Side-chain chemistry of a minibinder for a bacterial glutathione peroxidase

A surface made mostly of loops, with aromatic rings lying among acidic and basic groups, poses a mixed chemical problem: a binder has to cover nonpolar patches while accommodating the charges beside them. The target here, a glutathione peroxidase from Gammaproteobacteria, presents such a site to a helical binder of 68 residues. Structures and outcomes alike are computed, and no binding has been measured.

Target sequence: MKTLLSLLTSFSLMLSPVALAETSCPDLLQYSAQKLRSKEKIDFCDKFSGKTLLVVNTASKCGFTPQFKQLETLYKKYQNQGLEIVGFPSDNFFQEHDDAEKTAEVCYLNYGVTFTMLETSEVRGSDANPFYKKLIEAADTSPKWNFYKYLIDKNGQFVDVYSSRTEPLDSKLEAKIKQLLQ

Starting binder: GDDDDDDDDEDFQDEFMDMVRQLLKNGPLTDKQLKKLNKLLDEWVEENESARPFVRRVRRVIREAQAQ

A model of the two together, with the target as the first chain:
């Protein structure tokens, strides 16, 4: 006679939703820069978050400058599947114009580039722009020449780096892009 | 192993030397060009000691062209 009631101590842990401030932008994408030959500011969080992003340091007077055509073809092929491309013009290798109008003429008019091109900046060394400083740290590799390629996945994480000689099309770079877009 | 990893420093060296020779065709390098170029060459050696022989060749080409 007489069942003793077991006291179940429920610890109600109140999950505080306020303690998880949702910054949806990955650290690597926390950067802004002006568009080439424009006062328009490109916010990487707004434009590239959730995208597969191909980052390329470029030059107007390089033997690899014709790769702009293949980069544009690659962009057109995959942009509707979530590929973005961003070009960083740089004179780090002595093959860019001092004049932004000339730089824009090459990529926009001569090669018909429609992906994002930014104002000229440093992409290596102690004076590298803040985005490339983070990118180089993540990759443990600086651009050694013009048209180095870095891949960033849709979660904003560094994936791979490719040298100047890696073609945008029909290459291990394109194969990796297709994989990341699945 | 990927062979590309072993050859990365050498893959661009011919293009870099060609660029240096093109700069020199426009006349002697300016002080500003020399400062920027020497900074890049020093950075390459600092990043990879095996770049030192190539950097010495680049510096020799510049010295010989500017002695003319």
């Amino acid at each position: 006679m007489k069942t003793l009631l077991s006291l179940l101590t429920s610890f109600s842990l109140m999950l505080s939703p306020v303690a998880l401030a949702e910054t949806s932008c990955p650290d690597l994408l926390q950067y802004s820069a002006q568009k080439l030959r424009s006062k328009e500011k490109i916010d990487f969080c707004d434009k590239f978050s959730g995208k597969t992003l191909l980052v390329v340091n470029t030059a107007s007077k390089c033997g690899f400058t014709p790769q702009f055509k293949q980069l544009e073809t690659l962009y057109k092929k995959y942009q509707n599947q979530g590929l973005e491309i961003v070009g960083f013009p740089s004179d780090n290798f002595f093959q860019e114009h001092d004049d932004a109008e000339k730089t824009a003429e090459v990529c926009y008019l001569n090669y018909g580039v429609t992906f994002t091109m930014l104002e000229t900046s440093e992409v290596r060394g102690s004076d590298a722009n803040p985005f490339y400083k983070k990118l180089i740290e993540a990759a443990d590799t600086s651009p050694k020449w013009n048209f180095y390629k870095y891949l960033i996945d849709k979660n904003g994480q560094f994936v791979d780096v490719y040298s100047s000689r890696t073609e945008p099309l029909d290459s291990k770079l394109e194969a990796k892009i297709k994989q990341l877009l699945q | 192993g990927d062979d590309d990893d072993d050859d990365d420093d050498e893959d661009f060296q011919d293009e870099f030397m060609d660029m240096v020779r093109q700069l020199l065709k426009n006349g002697p390098l300016t002080d500003k060009q020399l400062k920027k170029l020497n900074k890049l060459l020093d950075e390459w050696v600092e990043e990879n000691e095996s770049a030192r022989p190539f950097v010495r060749r680049v510096r020799r080409v510049i010295r010989e062209a500017q002695a003319q």

In the starting model, the binder's first helix lies across target Phe64, Phe94 and Trp145, and its second meets target Phe93, Phe94 and Arg124. Each candidate is made from the best design so far, called the reference, and compared with it. All substitutions are in the binder.

1. Asp4Glu + Glu43Gln alters two acids: Asp4, near the N-terminus, forms a salt bridge with target Lys172, and Glu43, in the second helix, forms one with target Arg124. The candidate is expected to be a weaker binder. Glu4 keeps its bridge, while Gln43 holds Arg124 by a hydrogen bond instead. Losing that charge pair is a plausible cause, though the substitutions are not separated.

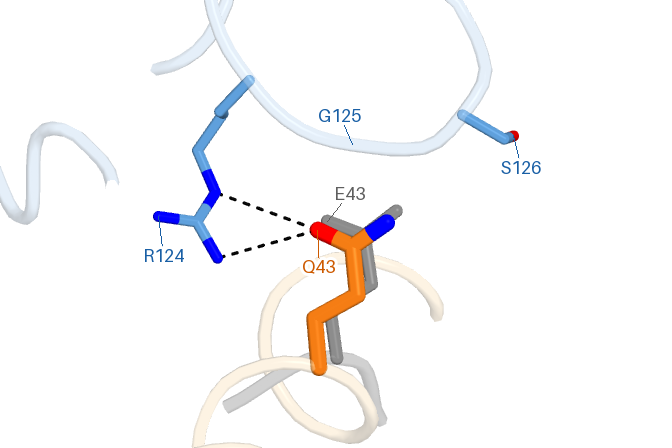
Glu43Gln beside target Arg124, Gly125 and Ser126, with the old side chain gray, the new one orange and target residues blue. Here and below, any dashes link polar atoms that lie close in one sampled model; the text follows the consensus of the predictions, so the two can differ.

2. Glu15Gln + Glu43Met replaces a first-helix glutamate lying against target Phe64 and Trp145, along with the partner of target Arg124. The pair is predicted to impair binding severely. No reliable binding arrangement emerges, so contacts cannot explain the result, although methionine could not preserve the salt bridge.

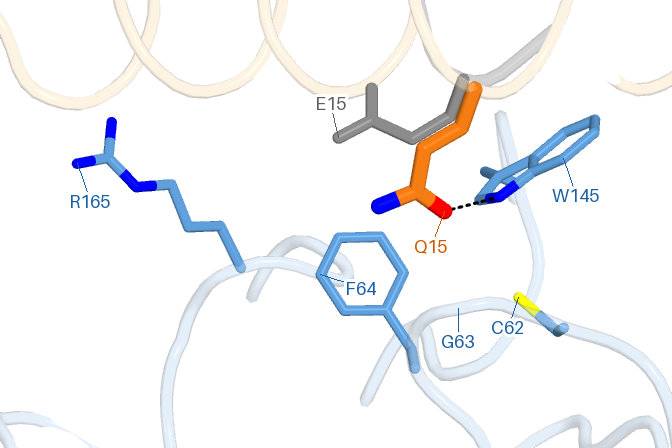
Glu15Gln near target Phe64, Trp145 and Arg165.

3. Asp7Ala trims a first-helix residue with no consistent hold on the target. The prediction is essentially unchanged, and the starting design remains the reference. Ala7 also finds no lasting partner. Binder Asp9 loses its bridge to target Lys144 and binder Glu15 its contact with target Phe64, at no evident net cost.

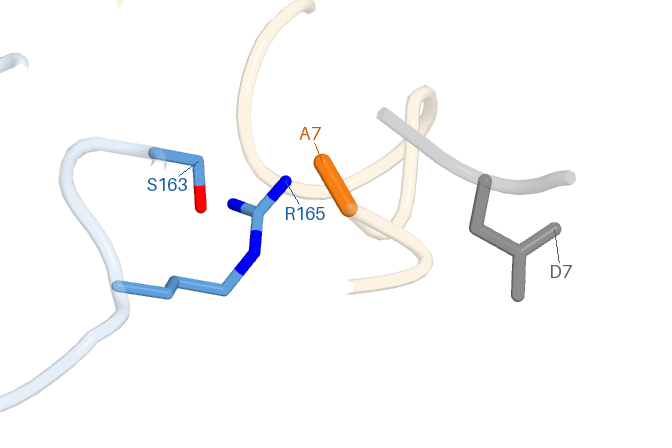
Asp7Ala near target Ser163 and Arg165, with the old binder laid onto the new pose.

4. Gln33Leu + Leu40Met changes two second-helix residues: Gln33 grazes target Phe94, and Leu40 rests against target Phe93 and Arg124. This candidate comes out far behind in the prediction. Leu33 settles against Phe94, but Met40 exchanges Arg124 for Phe94, and binder Glu43 loses its bridge to Arg124. The added nonpolar contact may not repay the loosened hold on that arginine.

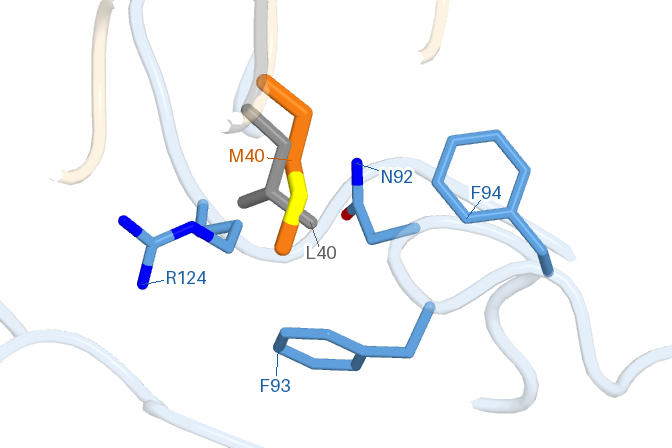
Leu40Met among target Phe93, Phe94 and Arg124.

5. Met19Phe + Gln33Leu combines the same change at the edge of target Phe94 with one in the first helix, where Met19 touches target Phe94, Gln95 and Trp145. A weaker binder is expected. Phe19 keeps those neighbors and Leu33 again meets Phe94. Despite small gains elsewhere, binder Leu23 leaves Phe94, and binder Lys36 and Lys39 lose their bridges to target Asp91 and Asp127. Crowding around Phe94 could be responsible.

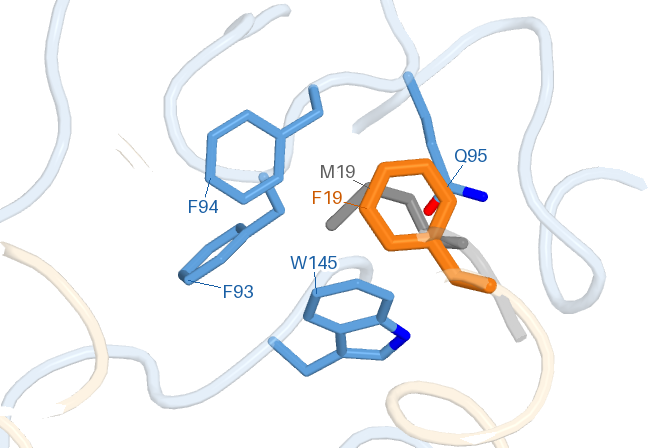
Met19Phe among target Phe94, Gln95 and Trp145.

6. Phe12Asp + Leu37Ala shrinks a first-helix residue lying against target Lys144 and Trp145, and a second-helix residue touching target Phe94. The prediction places it far behind the reference. Both new residues keep their neighbors, and Asp12 adds a hydrogen bond to target Tyr148. Smaller side chains cover less nonpolar surface, which probably outweighs the polar contacts gained.

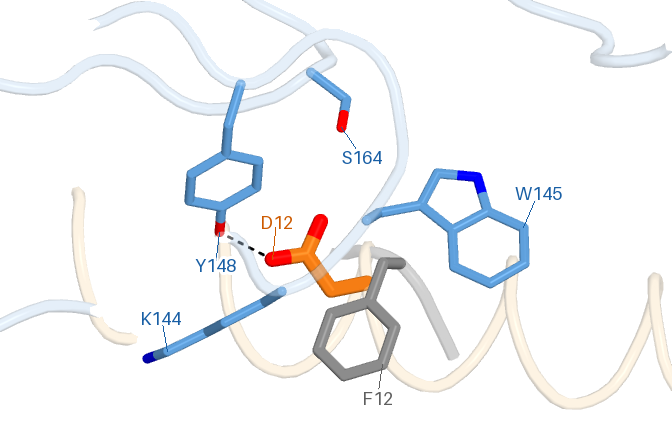
Phe12Asp beside target Lys144, Trp145 and Tyr148.

7. Phe12Trp + Leu40Lys enlarges the ring next to target Lys144 and Trp145 and puts a charge where leucine meets target Phe93 and Arg124. The result is expected to be a much weaker binder. The model cannot place it with confidence. An oversized ring and repulsion between Lys40 and Arg124 are both possible, but neither is demonstrated.

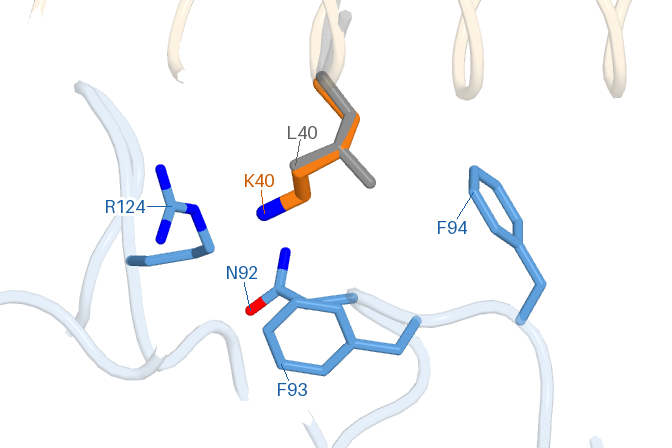
Leu40Lys near target Phe93, Phe94 and Arg124.

8. Phe12Glu alone replaces the ring that contacts target Lys144 and Trp145. It is predicted to impair binding. Glu12 still touches Trp145 and hydrogen-bonds to target Tyr148, but leaves Lys144. Phenylalanine seems to supply a nonpolar face of suitable size that a carboxylate cannot replace, a reading consistent with candidates 6 and 7.

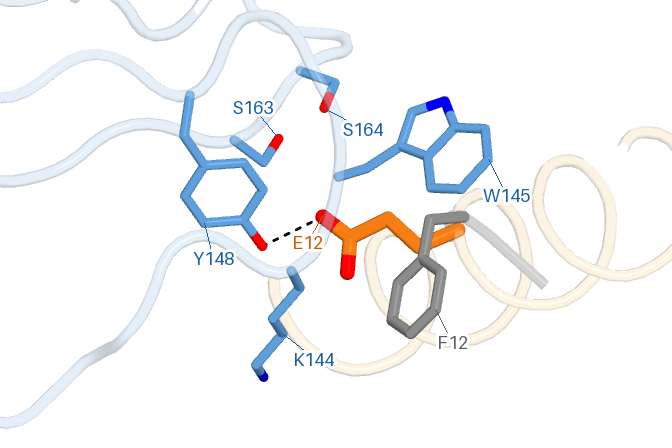
Phe12Glu beside target Lys144, Trp145 and Tyr148.

9. Asp8Glu + Leu37Thr lengthens a first-helix acid that lacks a regular partner and shortens a leucine resting on target Phe94. The candidate comes out behind in the prediction. Glu8 gains a hydrogen bond to target Ser163, and other polar contacts appear, but Thr37 only skims Phe94 and binder Leu23 loses contact with it. As in candidate 6, poorer coverage of that ring may contribute.

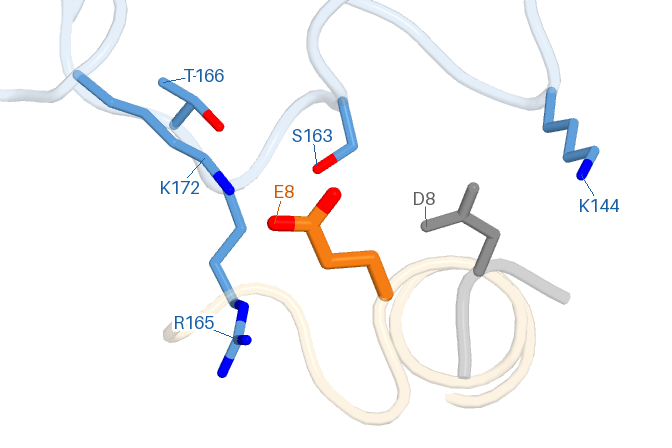
Asp8Glu near target Lys144, Ser163 and Arg165.

10. Leu23Val shortens a first-helix side chain that touches target Phe94. This single substitution is predicted to impair binding greatly. No dependable complex is obtained, so the reason is conjectural: valine has less reach than leucine, and its branching close to the backbone is less favorable in a helix.

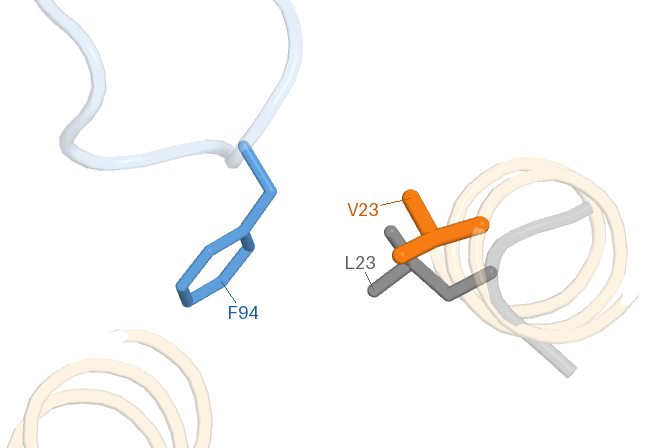
Leu23Val beside target Phe94.

11. Phe16Val + Glu43Lys removes a first-helix ring from target Trp145 and reverses the charge facing target Arg124. A far weaker binder is expected, and its position on the target is uncertain. Lost aromatic contact and repulsion between like charges are both reasonable explanations, and their shares cannot be separated.

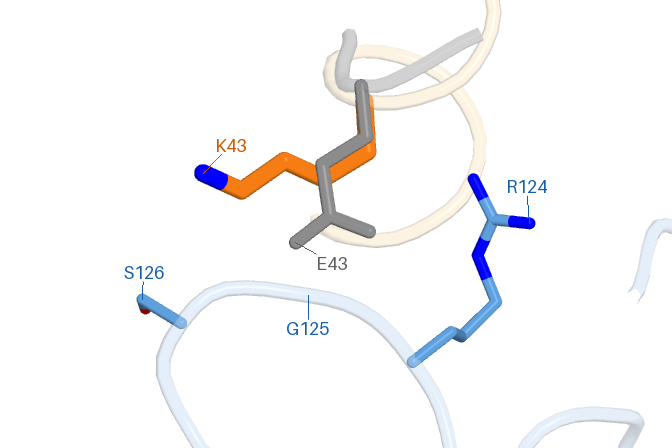
Glu43Lys near target Arg124, Gly125 and Ser126.

12. Lys39Glu reverses a second-helix charge that pairs with target Asp127. It falls behind in the prediction. Glu39 only brushes target Arg124, Gly125 and Ser126, and the binder moves. New contacts form, including a bridge from binder Lys36 to target Glu122, but the first helix loses contacts with target Lys144 and Arg165. Replacing attraction to Asp127 with repulsion probably drives the rearrangement.

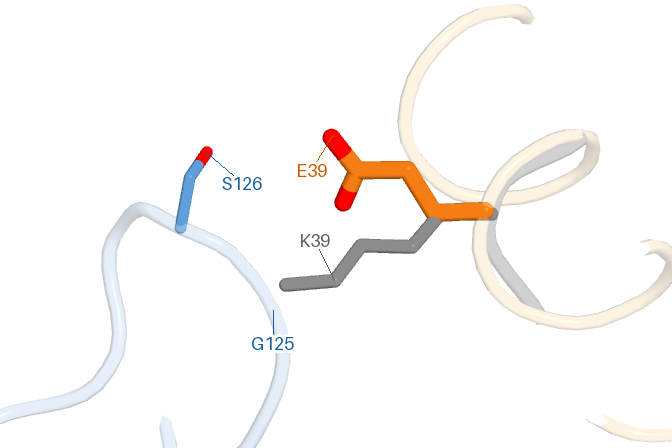
Lys39Glu near target Gly125 and Ser126, with the old binder laid onto the new pose.

13. Glu15Asp + Lys36Leu shortens the acid against target Phe64 and Trp145 and replaces a second-helix lysine that bridges to target Asp91 while lying along Phe94. The combination is predicted to impair binding sharply. It yields no trustworthy model to interpret, though aspartate has less reach than glutamate and leucine cannot pair with Asp91.

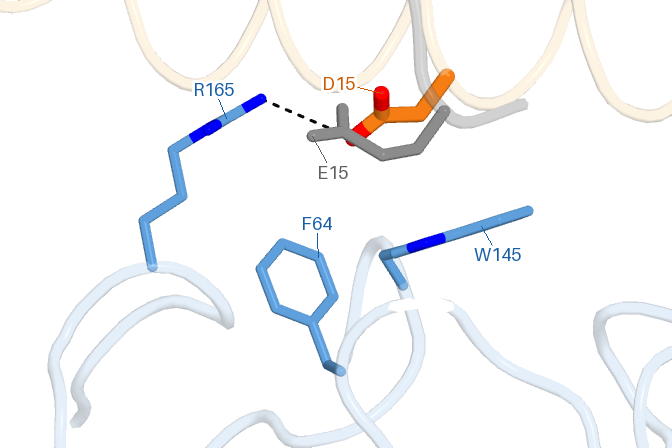
Glu15Asp near target Phe64, Trp145 and Arg165.

14. Asp2Gln neutralizes a residue in the N-terminal loop that has no persistent target contact. The candidate is about level with the reference in the prediction and is not retained. Gln2 lightly touches target Lys172, and binder Asp3 gains a bridge to it. With several acids nearby, this particular charge may be dispensable.

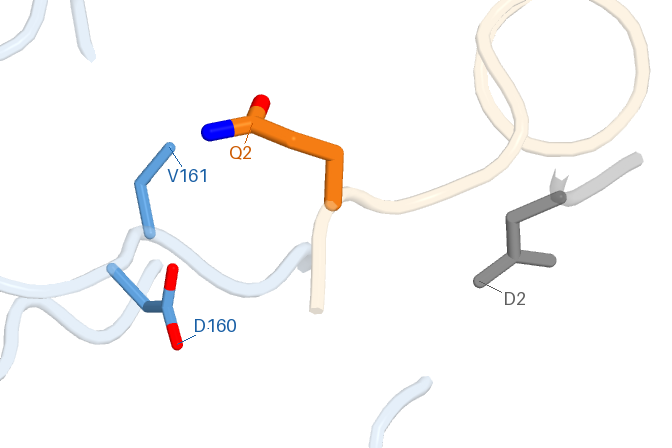
Asp2Gln near target Asp160 and Val161, with the old binder laid onto the new pose.

15. Asp11Thr + Trp44Tyr changes a first-helix acid resting against target Arg165 and a second-helix ring in marginal contact with target Phe93, Arg124 and Lys144. The candidate is expected to be a much stronger binder and becomes the reference. Thr11 keeps the contact with Arg165, while Tyr44 hydrogen-bonds to the backbone of Lys144. A smaller ring with a well-placed hydroxyl offers an explanation, but the threonine may contribute too, since neither substitution is tested alone.

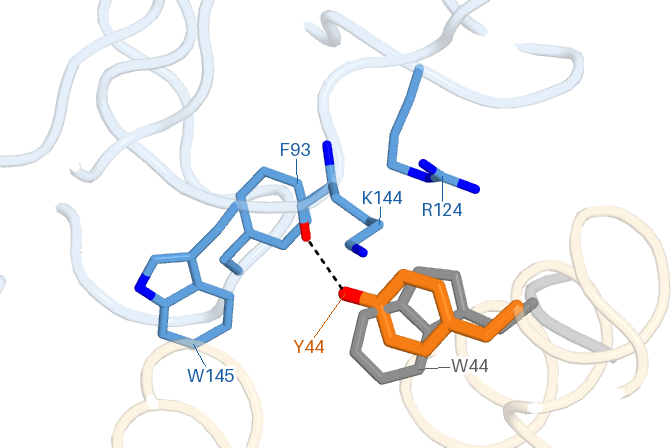
Trp44Tyr among target Phe93, Arg124, Lys144 and Trp145.

16. Lys36Arg, added to Asp11Thr + Trp44Tyr, exchanges the base that pairs with target Asp91 and lies along target Phe94. It is predicted to improve binding and is carried forward. Arg36 preserves both interactions and adds a hydrogen bond to the backbone of Asp91. Its broad guanidinium group probably engages side chain and backbone together more readily, although lysine also makes this backbone bond in some earlier candidates.

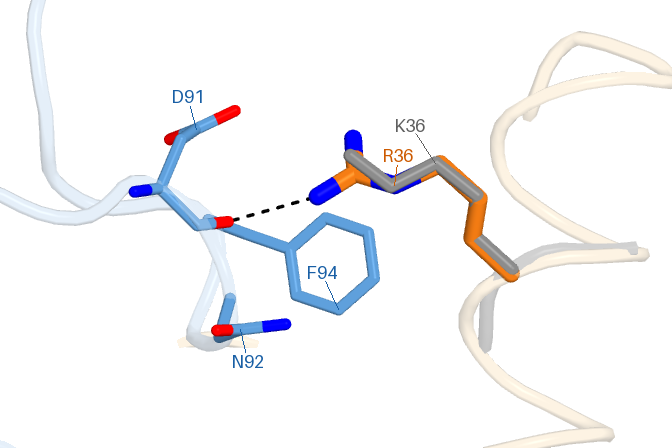
Lys36Arg beside target Asp91, Asn92 and Phe94.

17. Asp14Arg reverses the charge of a first-helix residue with no stable target partner. This candidate comes out far behind in the prediction and is discarded. Arg14 likewise finds no partner, and binder Lys39 loses a hydrogen bond to target Ser126. The contacts do not account for so large an effect.

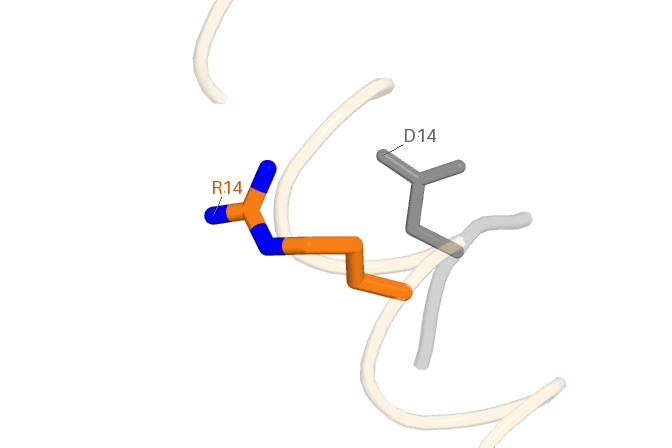
Asp14Arg, with no target residue close enough to be drawn.

The best design is candidate 16, which carries Asp11Thr + Lys36Arg + Trp44Tyr. It is expected to be a much stronger binder than the starting design, and its interface is predicted with confidence.

Final binder: GDDDDDDDDETFQDEFMDMVRQLLKNGPLTDKQLKRLNKLLDEYVEENESARPFVRRVRRVIREAQAQ

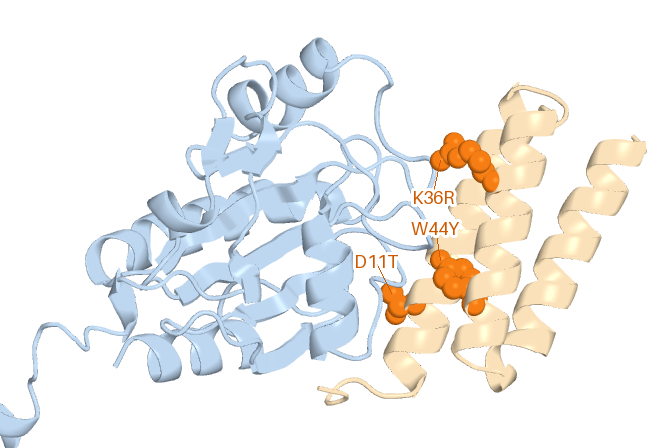
The final complex, with the target pale blue, the binder pale orange and the side chains that differ from the start as orange spheres.

The predictions favor a nonpolar center fitted to target Phe93, Phe94 and Trp145. Binder Phe12, Phe16 and Met19 cover the tryptophan, with Glu15 alongside, while Met19, Leu23, Leu37 and Leu40 cover the phenylalanines. Single substitutions support phenylalanine at binder position 12 and leucine at 23; evidence for the others comes from paired changes.

Around this center, the predictions favor complementary charges: arginine at binder position 36 for target Asp91, lysine at 39 for target Asp127, and glutamate at 43 for target Arg124, which binder Glu47 also engages. The binder's acidic N-terminal stretch meets target Lys144, Arg165 and Lys172, and tolerates neutral residues at position 2 or 7. Threonine at binder position 11 and tyrosine at 44 are favored as a pair, the tyrosine reaching the target backbone.

The predictions argue against shortening the binder's central nonpolar side chains, trading them for polar contacts, or breaking the charge pairs with target Arg124 and Asp127. Extra bulk around target Phe94 brings no predicted benefit in the combinations tried, and arginine at binder position 14 is strongly disfavored even though it makes no lasting contact with the target.